Nanobody design against a secreted Chitinophaga protein

An exposed patch of strands and loops poses a mixed chemical problem: a binder has to cover hydrophobic side chains without leaving nearby charges and backbone groups short of partners. Such a patch formed the site here, on a secreted protein (Por secretion system target) from Chitinophaga, and the binder was a 121-residue nanobody. All structures and binding effects described here, however reasonable, were computed and not measured.

Target sequence, possibly one domain of the protein: MDQWSFILVASQLAGIFSVGEKAYTIRQDGAYANRFEISVAGDKVRGPVILTVLNDQHIPVRIIPFEPSSFASAQKVQLTGLPSGKYIFNFSLTGKAGEKAFEIRQE

Starting nanobody: QVQLVESGGGSVQAGGSLRLSCAASGVDSSRSMLGWFRQAPGKQREFVAAIILSSGRTYYADSVKGRFTITRDNAKNTMYLQMDSLKPEDTAVYYCNAQNRDYSGLLEDYWGQGTQVTVSS

Numbering is sequential along each chain and follows no antibody scheme. Residues belong to the nanobody unless marked as the target's. At the start, framework residues F37 and F47 lay against target P60, V61 and I63. The binding loops CDR1 and CDR2 met at target P65, and CDR3 reached target R62, I64, F66 and K76. Each variant was made from, and compared with, the best design so far, called the reference.

Variant 1. M33F+G105S was predicted to be deleterious. In CDR1, M33 had rested on target P65, while G105 in CDR3 only grazed target K76. The variant could not be placed reliably on the target. A rigid ring may have crowded the proline, or serine may have restricted the loop, but the two edits were not separated.

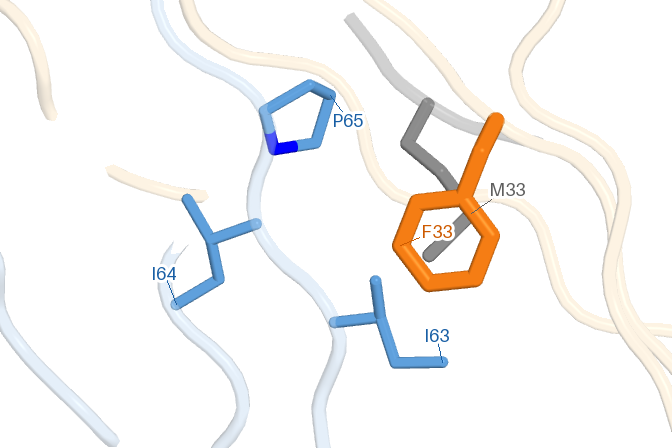
M33F beside target I63, I64 and P65, with the old side chain in gray, the new one in orange and target residues in blue. The close-ups each come from a single predicted structure, whose polar contacts are dashed; a bond that most other predictions lack is treated as absent in the text.

Variant 2. L106P+D109N, both in CDR3, lowered predicted affinity. L106 had leaned on target K76, and D109 had formed a salt bridge with target R62. No trustworthy pose emerged. Proline constrains the backbone and asparagine lacks the charge of aspartate, so either edit could have been responsible.

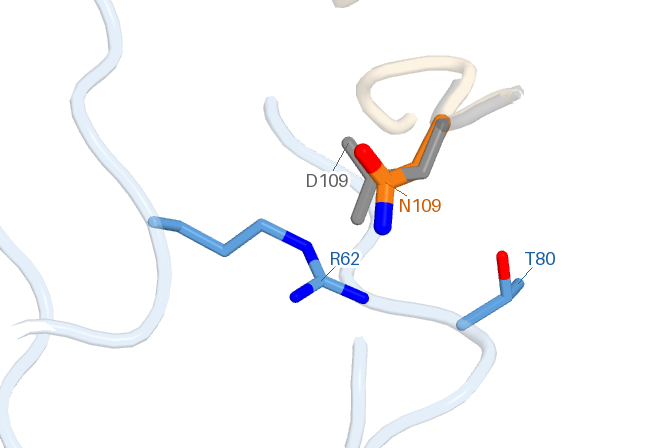
D109N near target R62 and T80, with the variant laid onto the earlier design's pose.

Variant 3. With L106D, computed binding went down. Aspartate might in principle have paired with target K76, but the binding geometry became uncertain. This suggested that the nonpolar contact made by leucine was worth more there than an opposite charge.

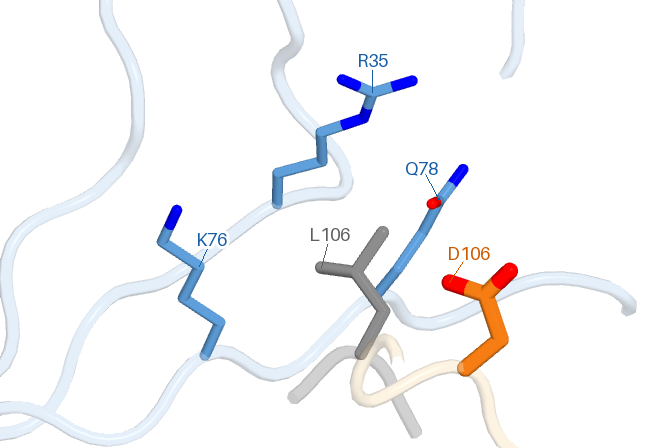
L106D with target R35, K76 and Q78.

Variant 4. R57T was predicted to be neutral and was not kept. The CDR2 arginine had touched target P48, whereas threonine made no lasting contact with the target. That loop contact apparently contributed little.

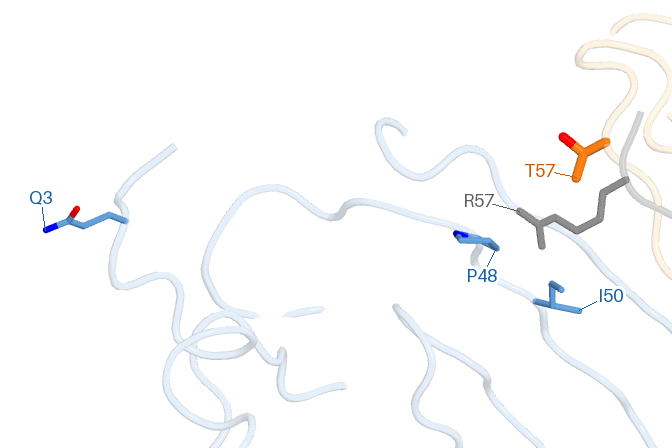
R57T with target Q3, P48 and I50.

Variant 5. S104G ranked about the same, and the starting design remained the reference. Serine and glycine alike only brushed target K76 from this CDR3 position, consistent with a peripheral role. A new contact between Q99 and target R62 brought no evident benefit.

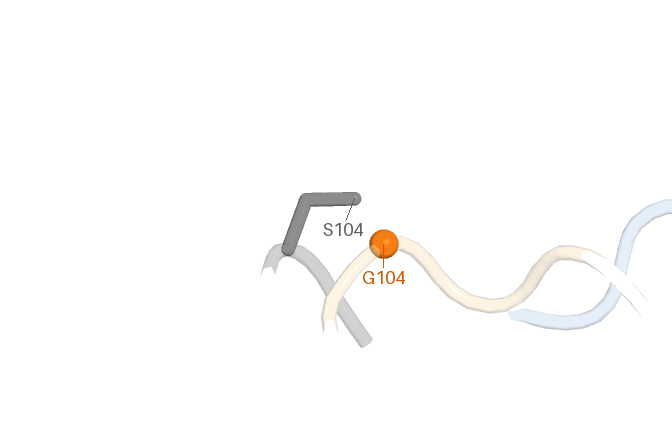
S104G, with no target residue close enough to be drawn.

Variant 6. R101Y was predicted to be strongly beneficial and became the reference. In CDR3, arginine had lain against target F66 and hydrogen-bonded to the backbone of target K76. Tyrosine instead hydrogen-bonded to target Q75, and the pose shifted. In the framework, F37 gained contact with target R62, while Q44 reached target V61 and formed a hydrogen bond with target Y87. L107 lost its contact with target I64. The gain may therefore have come from reseating the nanobody as much as from the tyrosine's own bond.

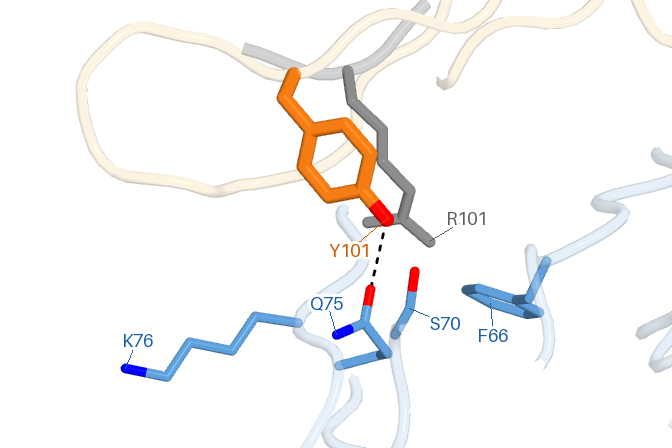
R101Y among target F66, S70, Q75 and K76.

Variant 7. S30D+L106P sent computed binding sharply down. S30 in CDR1 had scarcely reached target E67, but L106 in the new reference lay along target K76, V77 and Q78. The variant had no dependable pose. Proline, which lacks a backbone NH and fits extended strands poorly, seemed the likelier cause, although an aspartate near target E67 could also have been repelled.

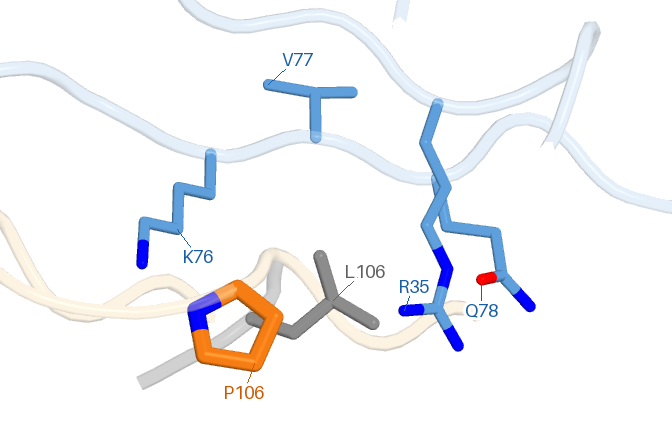
L106P laid onto the earlier design's pose, with target R35, K76, V77 and Q78.

Variant 8. Predicted affinity was far lower with S54A. The CDR2 serine had hydrogen-bonded to target E67, and without its hydroxyl no convincing complex was modelled. So large an effect from removing one oxygen suggested that this bond helped anchor the loop to the carboxylate.

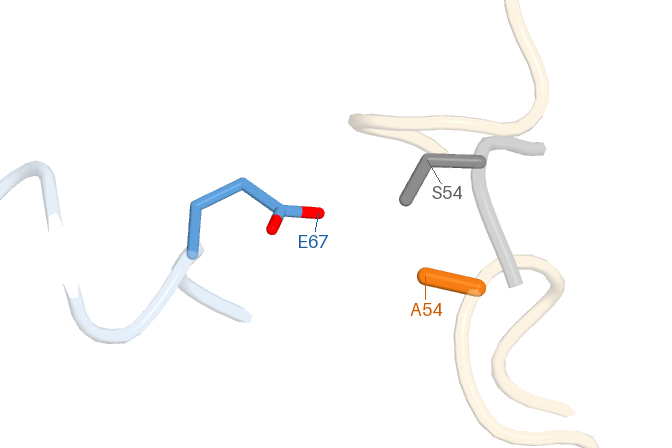
S54A next to target E67.

Variant 9. L106D, now on the Y101 background, ranked far worse. The leucine had covered the target strand from K76 to Q78, and its replacement left the pose unresolved. As in variant 3, a short, strongly hydrated side chain seemed a poor substitute for a nonpolar one, even beside a lysine.

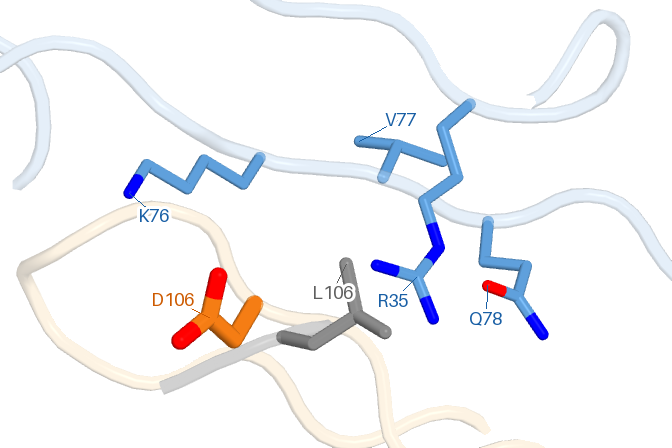
L106D laid onto the earlier design's pose, with target R35, K76, V77 and Q78.

Variant 10. With I52R+E108L, computed binding went up, and both edits joined Y101 in the reference. I52 in CDR2 had simply rested on target P65. Arginine hydrogen-bonded to that residue's backbone and formed a salt bridge with target E67. In CDR3, E108 had hardly met target Q78, whereas leucine settled against it, and D109 also gained packing against target R62. Both edits added plausible interactions, so neither could be given sole credit.

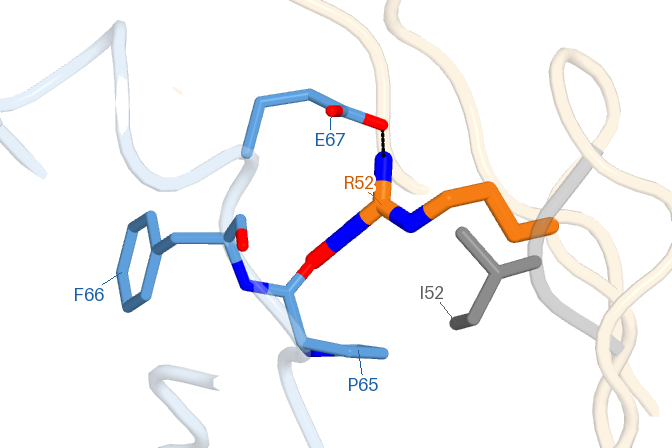
I52R with target P65, F66 and E67.

Variant 11. R52K+D109Y was predicted to be strongly deleterious. Lysine kept the salt bridge to target E67 but not the bond to the target P65 backbone. Y109 lay against target R62 and I64 and bonded to the backbone of target I63, but gave up the aspartate's salt bridge to target R62 and its backbone hydrogen bond to target T80. Framework contacts from E46 to target I59 and from F47 to target P60 also disappeared. The new aromatic contacts apparently could not offset these losses, though the cost of each edit remained unknown.

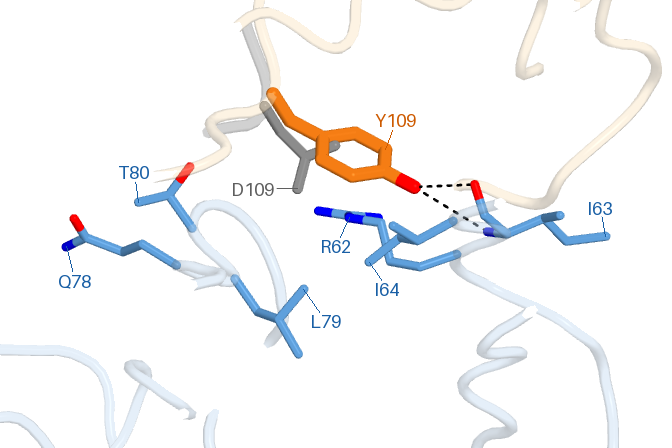
D109Y among target R62, I63, I64, Q78, L79 and T80.

Variant 12. R52Y gave lower predicted affinity. Tyrosine touched target E67 but reproduced neither the salt bridge nor the backbone hydrogen bond of arginine. L107 gained contact with target F66, while D109 lost its packing against target R62. A neutral ring appeared to suit this acidic spot less well than a flexible cation.

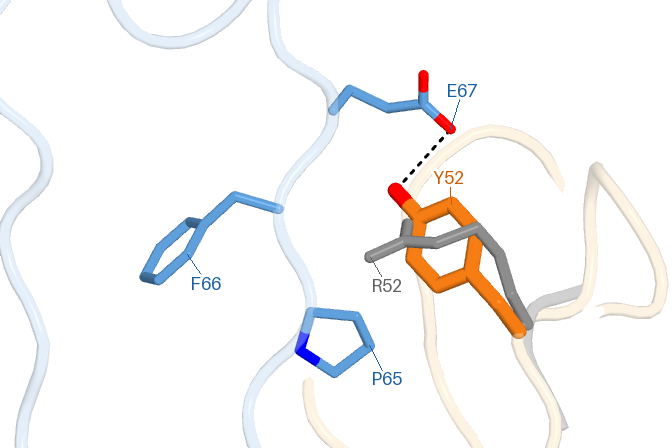
R52Y with target P65, F66 and E67.

Variant 13. Q99I ranked worse. Isoleucine preserved this CDR3 position's contact with target I64, but could not make the glutamine's hydrogen bond to the backbone of target I63. Gains elsewhere, from M33 to target I63, L107 to target F66 and D109 to the target T80 backbone, did not compensate. The strand's backbone probably needed a polar partner despite its hydrophobic side chains.

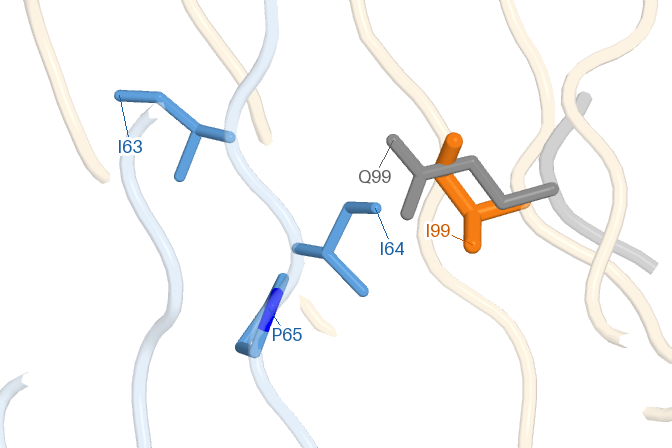
Q99I beside target I63, I64 and P65.

Variant 14. Computed binding fell steeply with D109A. The aspartate had lain against target R62, formed a salt bridge with it and bonded through its own backbone to target T80. With alanine, no reliable placement was found. Because alanine retains the backbone groups, the missing carboxylate was the most likely cause, in keeping with variants 2 and 11.

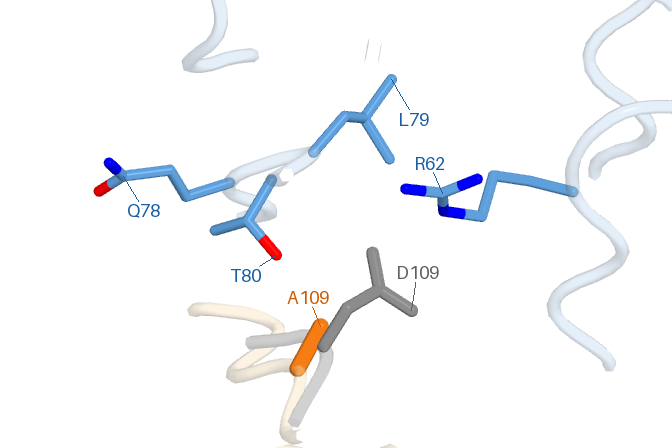
D109A laid onto the earlier design's pose, with target R62, Q78, L79 and T80.

Variant 15. M33A raised predicted affinity and was carried into the reference. Alanine still touched target P65, and L107 gained contacts with target I64 and F66. R52 lost its bond to the backbone of target P65 and was now bonded to that of target F66, while D109 lost packing against target R62 but kept the salt bridge. The smaller side chain may have let CDR3 settle onto the hydrophobic patch.

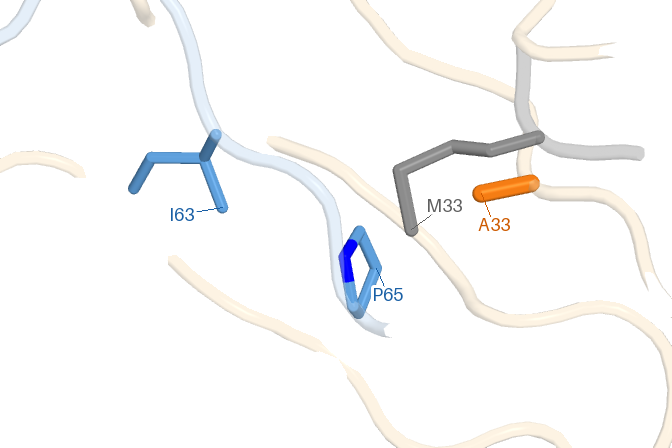
M33A beside target I63 and P65.

Variant 16. R52W ranked far worse. Tryptophan lay against target P65 and E67, but lacked the arginine's salt bridge and its hydrogen bond to the target F66 backbone. Contacts from F37 to target V61 and from L107 to target I64 were also lost. Beyond removing the charge, the bulky ring may have disturbed the wider fit.

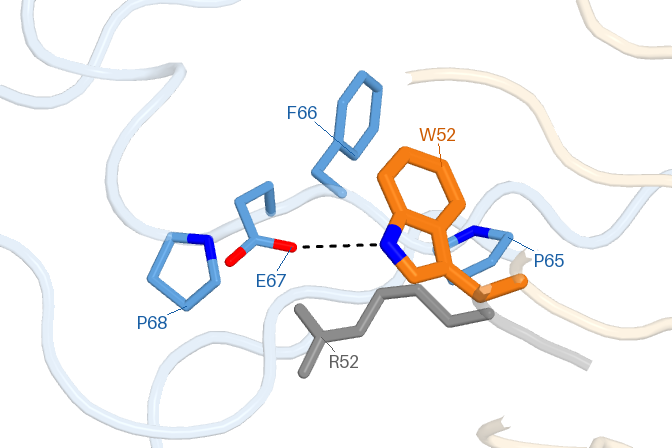
R52W with target P65, F66, E67 and P68.

Variant 17. A33I+R52N was predicted to be deleterious. Isoleucine kept the contact with target P65, while asparagine offered a neutral hydrogen bond to target E67 in place of the arginine's salt bridge, backbone bond and packing. W111 gained a hydrogen bond to target T80, but L107 lost target F66. Either renewed bulk at position 33 or the missing charge at position 52 could have explained the decline.

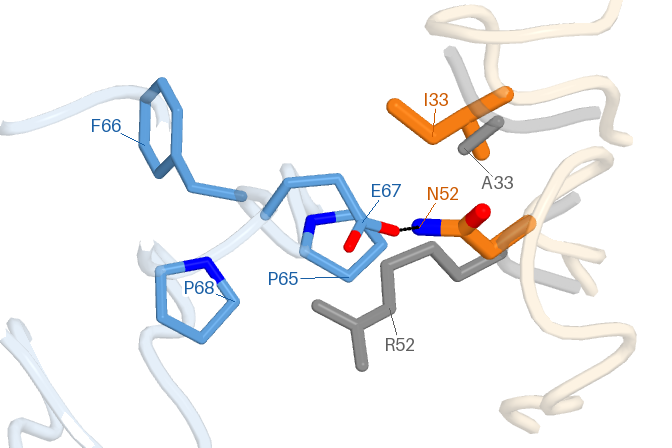
A33I+R52N with target P65, F66, E67 and P68.

The best design overall was variant 15, carrying M33A+I52R+R101Y+E108L. It ranked far better than the start, and its interface was predicted with confidence.

Final nanobody: QVQLVESGGGSVQAGGSLRLSCAASGVDSSRSALGWFRQAPGKQREFVAAIRLSSGRTYYADSVKGRFTITRDNAKNTMYLQMDSLKPEDTAVYYCNAQNYDYSGLLLDYWGQGTQVTVSS

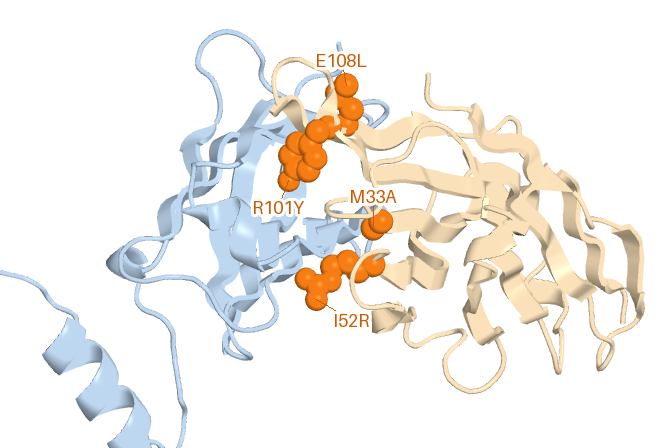
The whole final complex, with the target in pale blue, the binder in pale orange and side chains that differ from the start as orange spheres.

The predictions favored a binder that covered the target's hydrophobic stretch and paired the charges on either side. Target R62 called for aspartate at position 109, and target E67 for the hydroxyl of S54 together with arginine at position 52. Between them, a small alanine at position 33 suited target P65, and glutamine at position 99 supplied a partner for the target I63 backbone.

Along the target strand from Q75 to Q78, the favored arrangement was tyrosine at position 101 and leucines at positions 106 to 108, although L108 was never tested alone. L107 made backbone-to-backbone hydrogen bonds with target K76 and Q78 while covering target I64, F66 and V77. Framework F37, Q44 and F47 held the region around target P60 to I63, but like L107 they were never edited.

The predictions argued against removing the charge at position 109 or the hydrogen-bonding groups at positions 54 and 99, against aromatic rings at position 52, and against aspartate at position 106. Proline at position 106 and phenylalanine or isoleucine at position 33 also looked unfavorable, though each was seen only alongside another edit.